# Nanobody design against chorismate mutase

Target, chorismate mutase from Enterobacterales: MTSQQSIAPSQCANMEAIRNEIDAIDRQVIRLLARRFDYVKAAAPFKKNPDEVQARERFTSMLAQRRDWATDYGLDAEMIEKLYRDLVGWFIAQEMAHWSGQNAERA

Starting nanobody (VHH), numbered sequentially along the chain: QVQLQESGGGLVQAGGSLRLSCVASGRTSDYTLTVWFRQAPGKERKFVAAIGSWWILYAESVKGRFTISRDNAKNTVHLQMNSLKPEDTAVYYCHSIDMLTFDHYWGKGTQVTVSS

Backbone model:
Amino acid sequence: MTSQQSIAPSQCANMEAIRNEIDAIDRQVIRLLARRFDYVKAAAPFKKNPDEVQARERFTSMLAQRRDWATDYGLDAEMIEKLYRDLVGWFIAQEMAHWSGQNAERA
Amino acid sequence: QVQLQESGGGLVQAGGSLRLSCVASGRTSDYTLTVWFRQAPGKERKFVAAIGSWWILYAESVKGRFTISRDNAKNTVHLQMNSLKPEDTAVYYCHSIDMLTFDHYWGKGTQVTVSS
């Protein structure tokens, strides 16, 4: 929880109040995903000589950690793992597209 | 062990069409990310298109002209290239990442030449 004011779920008086809180949360989620992508783009220079074994280990460890966090927060670990597997695949493709286009100016 | 084989390249006149195929030999999963790149002579390799489990991404230069698709029964990813331009002349490569195992696979490329 950041420093923004919010209304606890049990204190929402109606569906409009519930929807407003969900909208605010979803906006924050989207903003954080965009920030995550900024770091994915920044990682490209460090991958000039990628070690495939280490990349596989990092990916596997990352997914295991996301499962642990999901359980800690009361979410289904398998669902969150699938979500992050798809997200990472999409960001890998976006990173590849981004670096290719950057050299060729929106070609 | 998975190996990728590209096919379908060749010589075509501007405005024509080609269909590239990337066939995986060996076992793959439904969670495979496949990417097409191209490299023109003397140029850097450029992203063309990618297909994941539920999403597709195109480079702006090919959007609307190229279509990527997957046939899981045949372990094949296709790149349908329409309205070809001389600027599309390149060696086209496929690259796959199995998102269950994070294994990477590369093809050897297929030449596409578009004459004006």
């Amino acid at each position: 929880m950041t420093s923004q004011q919010s209304i606890a779920p049990s204190q929402c008086a109606n569906m409009e109040a519930i929807r407003n809180e969900i909208d605010a949360i979803d906006r924050q989620v989207i903003r954080l995903l965009a920030r995550r992508f900024d770091y994915v783009k920044a990682a490209a220079p460090f991958k000039k000589n990628p070690d495939e074994v280490q990349a596989r280990e990092r990916f596997t460890s990352m997914l295991a950690q996301r499962r642990d966090w999901a359980t800690d927060y009361g979410l289904d670990a398998e669902m969150i793992e699938k979500l992050y597997r798809d997200l990472v695949g999409w960001f890998i493709a976006q990173e590849m597209a981004h670096w290719s286009g950057q050299n060729a100016e929106r070609a | 062990q998975v190996q990728l084989q590209e096919s379908g390249g060749g010589l075509v006149q501007a405005g024509g069409s080609l269909r590239l195929s990337c066939v995986a030999s060996g076992r793959t999963s439904d969670y495979t990310l496949t990417v097409w790149f191209r490299q023109a002579p003397g140029k850097e390799r450029k992203f063309v298109a990618a297909i994941g489990s539920w999403w597709i991404l195109y480079a702006e230069s090919v959007k609307g002209r190229f279509t990527i698709s997957r046939d899981n029964a045949k372990n094949t990813v296709h790149l349908q290239m329409n309205s070809l331009k001389p600027e599309d002349t390149a060696v086209y490569y496929c690259h796959s990442i199995d998102m269950l195992t994070f294994d990477h696979y590369w093809g050897k490329g297929t030449q596409v030449t578009v004459s004006s």

All structures and changes in binding described here are computed predictions, not experimental observations.

## The CDR loops against the target helices

The first design combines L33->W in the binder's CDR1, L57->M in CDR2, and L100->G and F102->L in CDR3. The modelled interaction gets weaker, so the starting sequence remains the current lead. All four original side chains rest on the target, with F102 lying against target A55, R56, F59 and I92. The variant cannot be placed reliably, so its contacts offer no explanation.

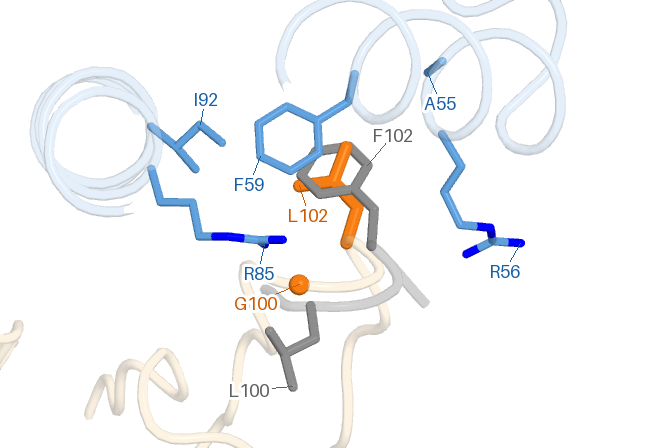
F102->L and L100->G near target A55, R56, F59, R85 and I92, with old side chains in gray, new ones in orange and target residues in blue. Only one of the repeated predictions is pictured each time, with dashes for its possible hydrogen bonds; the text follows the consensus of the predictions, so the two can differ.

W55->F, alone in CDR2, makes the modelled interaction stronger and gives a new lead. Both rings touch target G89, W90 and A93, but neighboring binder W54 now also meets W90 and hydrogen-bonds to the backbone of target D86. The smaller ring may let the loop settle better, outweighing the loss of framework hydrogen bonds to target S100 and N103.

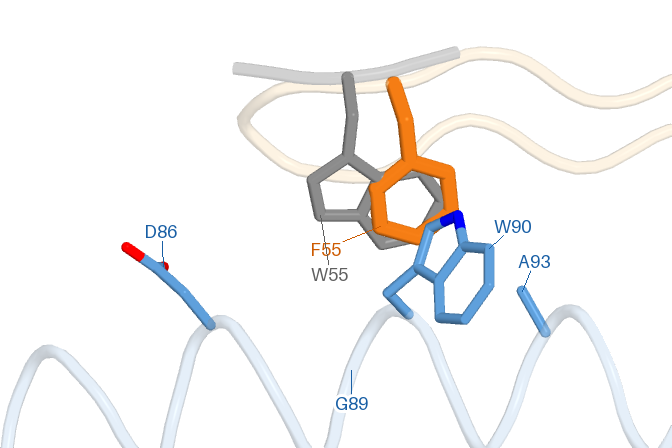
W55->F with target D86, G89, W90 and A93.

L100->F in CDR3 leaves the modelled interaction about the same and is not kept. Either residue lies against target R85 and forms a backbone hydrogen bond to it, so the ring seems to add little to what leucine supplies.

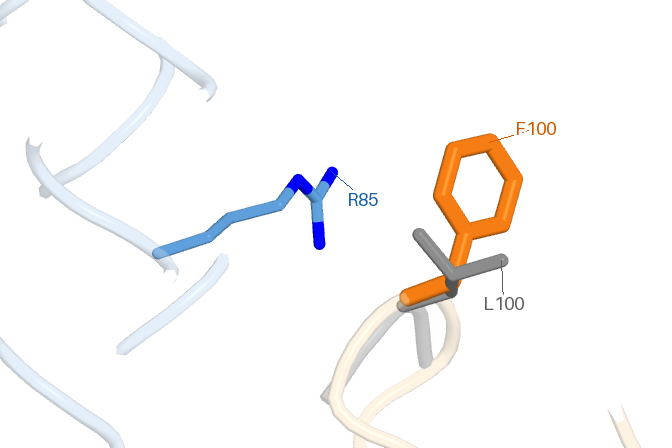
L100->F beside target R85.

With S53->G in CDR2 and T101->I, F102->G and D103->G in CDR3, the design is far inferior by the score and is dropped. No dependable complex emerges. In the current lead, S53 and T101 only graze the target, whereas F102 packs broadly and D103 forms a salt bridge with target R56. Glycines remove these last two side chains and may also loosen the loop.

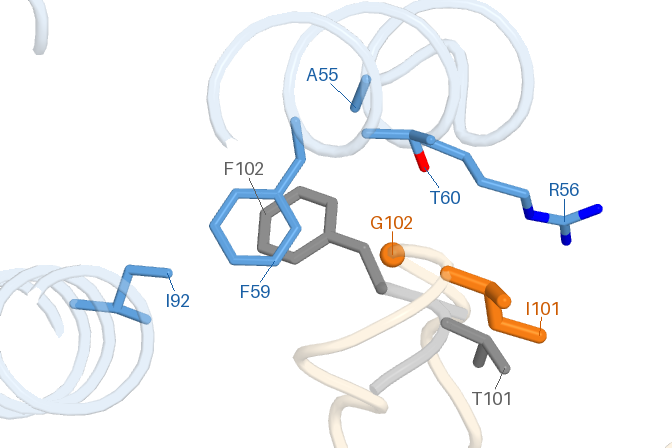
F102->G and T101->I with target A55, R56, F59, T60 and I92.

Next come V35->L in CDR1, F55->I in CDR2, and H95->F and H104->Y in CDR3. The modelled interaction weakens, and the current lead stays. L35 and F95 both contact target M96, but I55 keeps only target W90, and Y104 loses the histidine's contact with target E52. A branched side chain at 55 may cover the helix less well than a flat ring, though the edits are not separated.

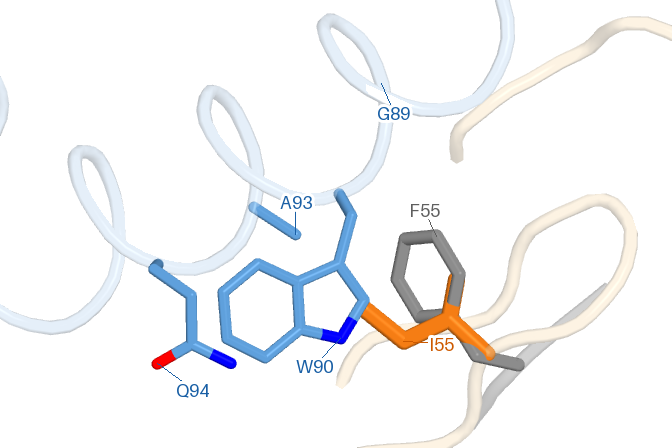
F55->I with target G89, W90, A93 and Q94.

## Around target R85, D86 and I92

Y31->N in CDR1, together with L100->F and H104->L in CDR3, is superior by the score, and all three edits carry forward. The contacts do not readily explain why. N31 gives up the tyrosine's hydrogen bonds to target D86, while F100 and L104 stay against target R85 and E52, respectively. Elsewhere, binder F47 regains its backbone hydrogen bond to target S100, and binder F102 trades target I92 for L63. Since L100->F was neutral alone, the gain probably involves the other edits.

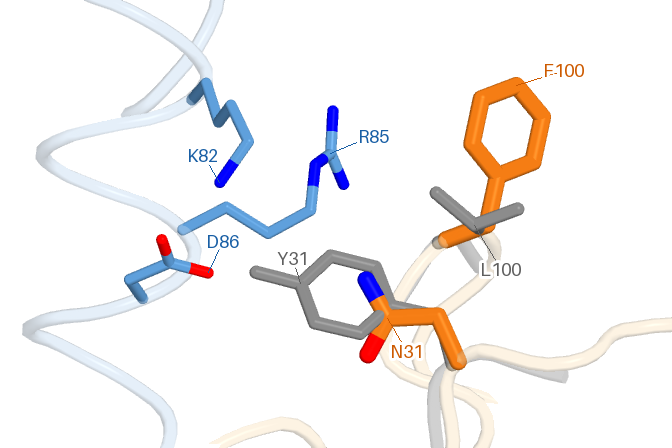
Y31->N and L100->F with target K82, R85 and D86.

L33->R in CDR1, with I97->E and D103->S in CDR3, makes the modelled interaction much weaker and is discarded. The variant's placement is uncertain. In the current lead, L33 sits on target I92 and A93, and I97 brushes target I92 and M96. Charges are probably costly on such a nonpolar surface, and serine cannot replace the salt bridge from D103 to target R56.

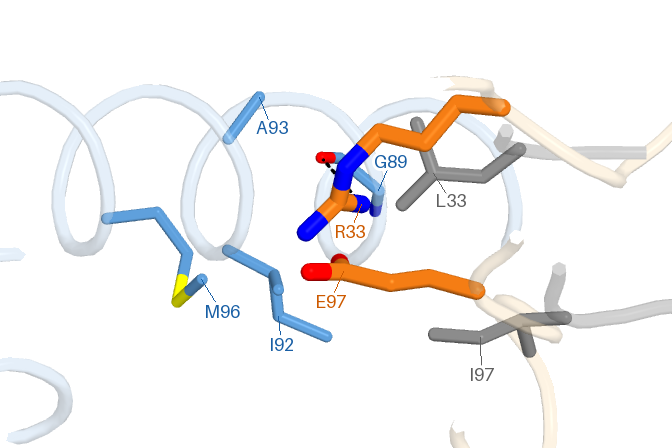
L33->R and I97->E with target G89, I92, A93 and M96.

The single CDR2 edit W54->F is about level by the score, so the current lead keeps its tryptophan. Phenylalanine still lies on target D86 and W90 but has no ring NH to donate to the D86 backbone. New hydrogen bonds to D86 from binder N31 and S53 may make up the difference.

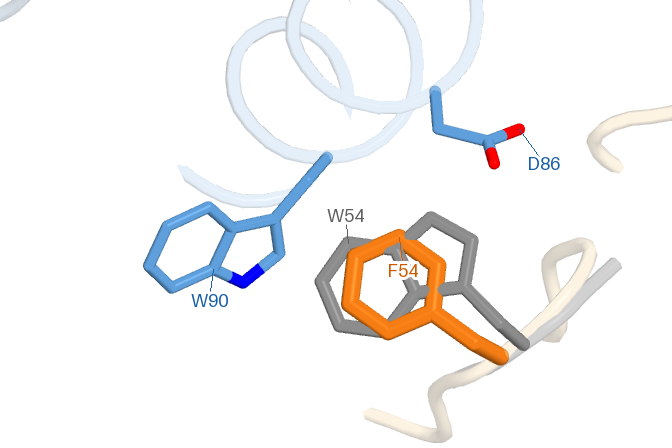
W54->F with target D86 and W90.

## CDR3 between target R56 and V88

A design carrying A50->T in CDR2 and F100->Y, F102->S and D103->E in CDR3 is inferior by the score and is set aside. Contacts at binder positions 50 and 100 hardly change. S102 hydrogen-bonds to target T60 and the R56 backbone but no longer reaches L63, and E103 loses the salt bridge to R56 despite keeping its charge. The new polar contacts apparently do not repay these losses.

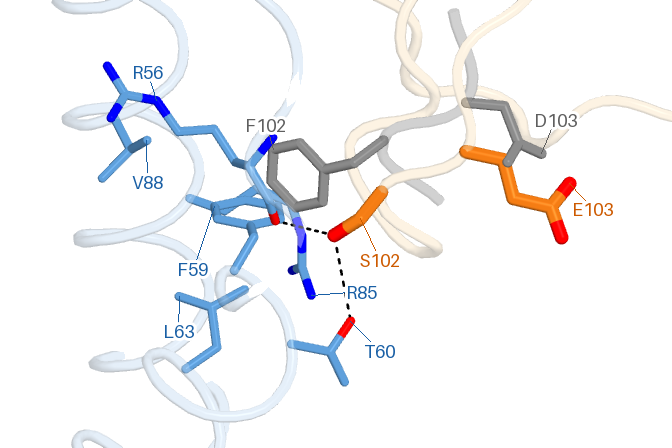
F102->S and D103->E with target R56, F59, T60, L63, R85 and V88.

With only M99->Q in CDR3, the modelled interaction gets weaker, and methionine stays. The backbone hydrogen bond to target R85 survives, but packing against target V88 and G89 disappears, as does the contact of binder V35 with target M96. Glutamine is similar in length, which suggests that this spot needs methionine's nonpolar character.

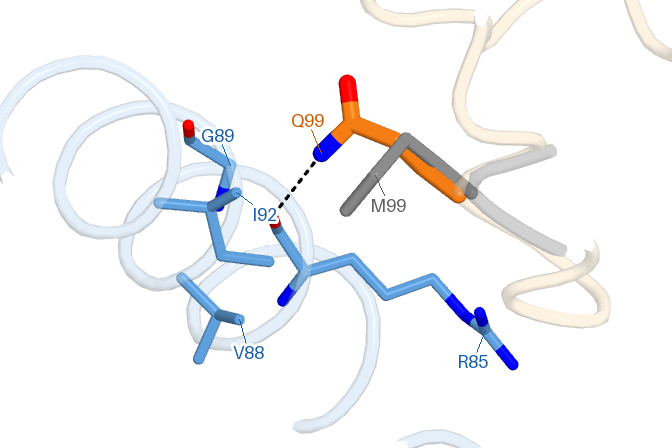
M99->Q with target R85, V88, G89 and I92.

## Target W90 to A97 and the neighboring F59 patch

The CDR2 edits W54->I, F55->L and L57->I come with T101->D in CDR3. The modelled interaction becomes far weaker, and none is kept. I54 loses target W90 and only skims D86, while L55 retains W90 but leaves target G89 and A93. Contacts at binder positions 57 and 101 are unchanged, so removing both aromatic rings is a plausible cause.

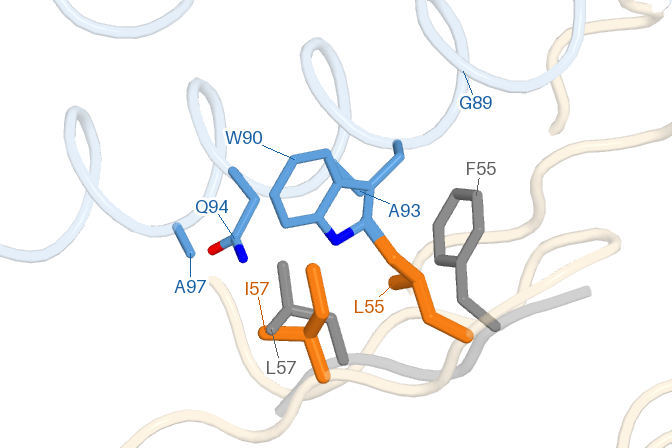
L57->I and F55->L with target G89, W90, A93, Q94 and A97.

N31->Y in CDR1, L57->F in CDR2, and F102->W and L104->Y in CDR3 give a design that is inferior to the current lead by the score. W102 extends onto target V88 and I92, but F57 shifts from target A93 toward A97, Y104 leaves target E52 for A55, and binder V35 loses target M96. The added bulk may disturb the overall fit, even as position 102 touches more of the target.

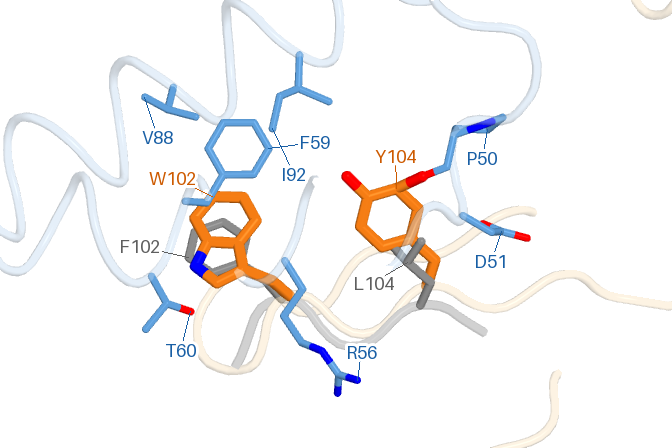
F102->W and L104->Y with target P50, D51, R56, F59, V88 and I92.

L57->V in CDR2 has no clear effect on the modelled interaction, and leucine is retained. The shorter valine reaches target Q94 but not A93, suggesting that this position's contact with A93 contributes little.

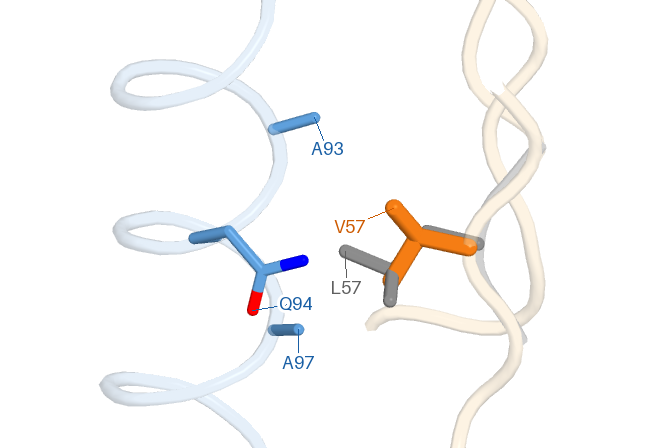
L57->V with target A93, Q94 and A97.

Combining L33->D in CDR1, F55->Y in CDR2, and D103->T and L104->I in CDR3 proves far inferior by the score, leaving the current lead in place. Without a trustworthy model of the complex, only the old contacts offer clues. Aspartate puts a charge where leucine met target I92 and A93, and threonine removes the charge paired with target R56. The effect of the added hydroxyl at 55 cannot be separated from these.

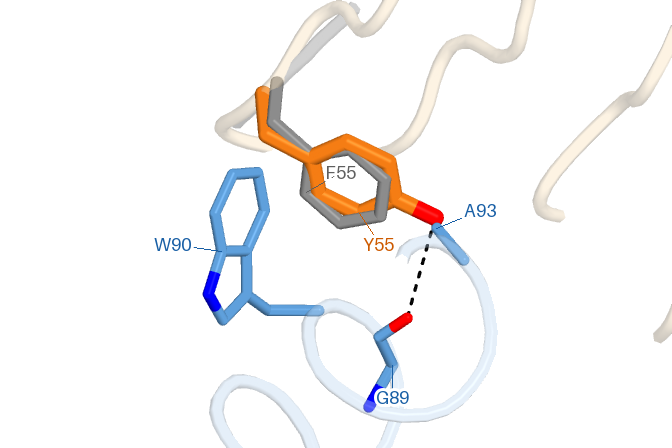
F55->Y with target G89, W90 and A93.

## The E52 and R56 edge and the D86 site

W54->F in CDR2 joins F102->Y, D103->Y and L104->K in CDR3. The modelled interaction gets stronger, and this design becomes the current lead. K104 makes a salt bridge with target E52, which leucine merely touched. Y103 lies against target R56 in place of the old salt bridge, and Y102 keeps target R56 and F59 while exchanging L63 for A55 and I92.

F54 stays on target D86 and W90, binder N31 and S53 hydrogen-bond to D86, and binder M99 reaches target F59. These changes also accompanied the neutral W54->F alone, so the gain probably involves the CDR3 edits, though none can be singled out.

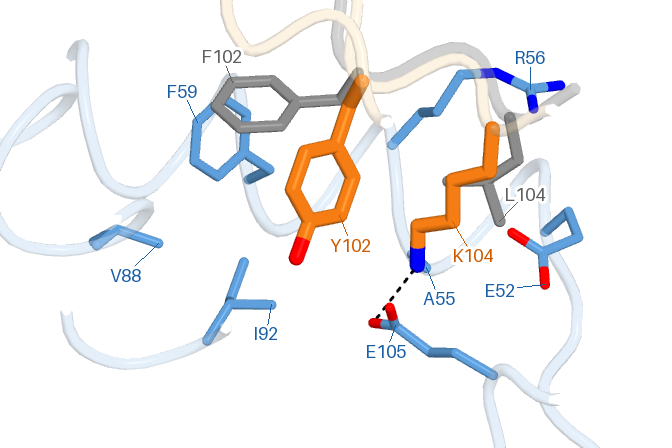
F102->Y and L104->K with target E52, A55, R56, F59, V88 and I92.

S53->T in CDR2 plus F100->K, Y102->F and Y103->D in CDR3 weakens the modelled interaction and is not adopted. The contacts give little reason: T53 still hydrogen-bonds to target D86, F102 has the same neighbors as the tyrosine, and D103 restores the salt bridge to target R56. One possibility is repulsion between K100 and target R85, two positive side chains lying together.

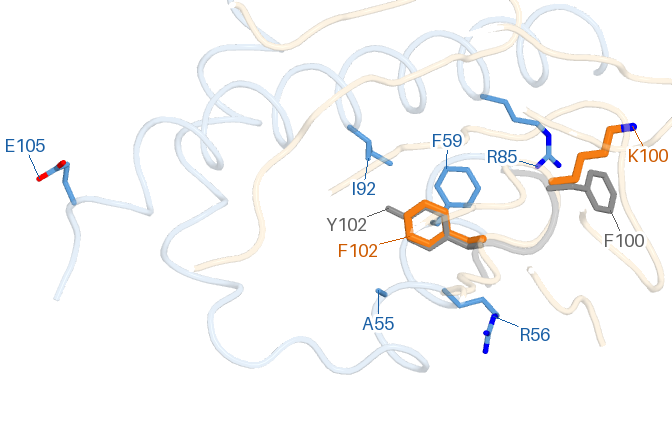
Y102->F and F100->K with target A55, R56, F59, R85 and I92.

The design with F54->L in CDR2 and Y102->M and Y103->H in CDR3 is inferior by the score, and the current lead holds. H103 remains on target R56, but L54 loses target W90, M102 loses target A55 and I92, and binder M99 slips off target F59. This is consistent with rings at 54 and 102 covering surface that these aliphatic side chains miss.

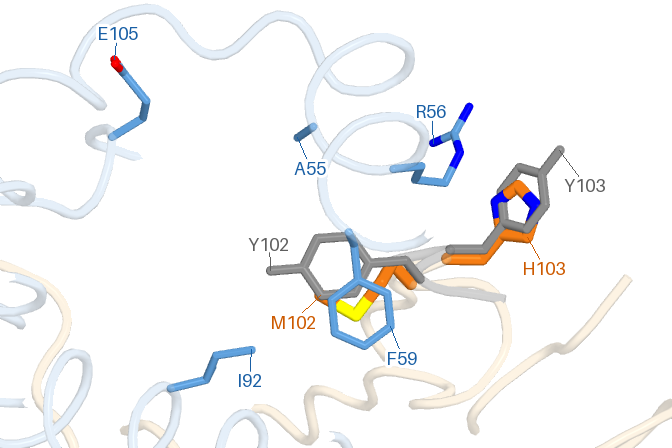
Y102->M and Y103->H with target A55, R56, F59 and I92.

With L33->V in CDR1, F54->Y in CDR2 and Y102->F in CDR3, the modelled interaction gets much weaker, and the edits are dropped. V33 touches target G89 instead of I92 and A93. Y54 gains a hydrogen bond to the target D86 backbone, but binder S53 loses its own bond to D86. F102 keeps the tyrosine's contacts, while the salt bridge from binder K104 to target E52 breaks. The cost may therefore be spread across the interface.

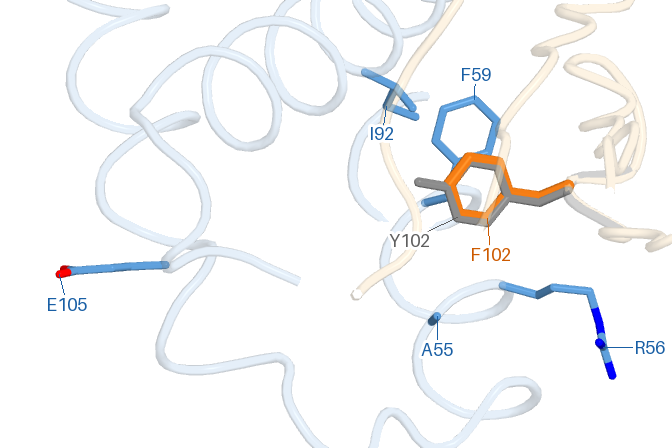
Y102->F with target A55, R56, F59 and I92.

## The whole interface

The best design overall carries Y31->N, W54->F, W55->F, L100->F, F102->Y, D103->Y and H104->K. It is far superior to the starting nanobody by the score, and its interface is predicted with confidence.

Its sequence: QVQLQESGGGLVQAGGSLRLSCVASGRTSDNTLTVWFRQAPGKERKFVAAIGSFFILYAESVKGRFTISRDNAKNTVHLQMNSLKPEDTAVYYCHSIDMFTYYKYWGKGTQVTVSS

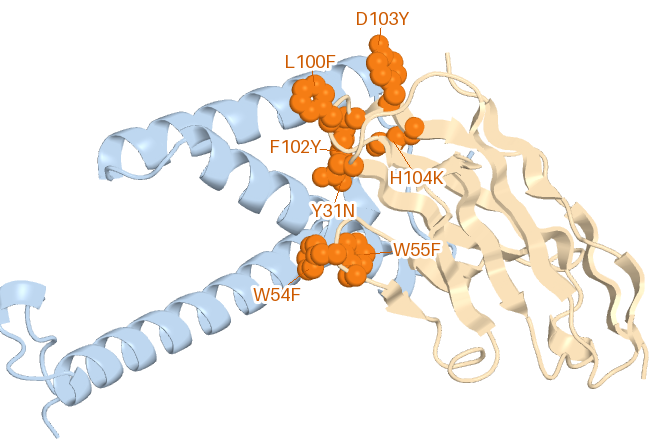
The final complex, with the target in pale blue, the binder in pale orange and side chains that differ from the start as orange spheres.

The predictions favor a largely nonpolar binder face along the target helix from R85 to A97. Binder L33 covers target I92 and A93, while binder V35, F37 and F47 gather around target M96. In CDR2, the favored side chains at 54 and 55 are aromatic, with phenylalanine ahead of tryptophan at 55 and about equal to it at 54. Position 57 accepts leucine or valine. Binder N31 and S53 supply small polar partners for target D86.

In CDR3, the predictions favor nonpolar M99 against target V88 and G89, leucine or phenylalanine at 100 along target R85, and a single aromatic ring at 102 against target R56 and F59. The best combination has binder Y102 and Y103, with K104 opposite target E52. A salt bridge to R56 is dispensable in that setting.

The clearest edit to avoid, because it weakens the modelled interaction on its own, is polar glutamine at binder position 99. The other cautions come from combined edits and are less certain. The predictions disfavor designs that replace L33, especially with a charge or the shorter valine, put aliphatic side chains at 54 or 55, introduce glycines into CDR3, place lysine beside target R85, or exchange the ring at 102 for tryptophan or a nonaromatic residue.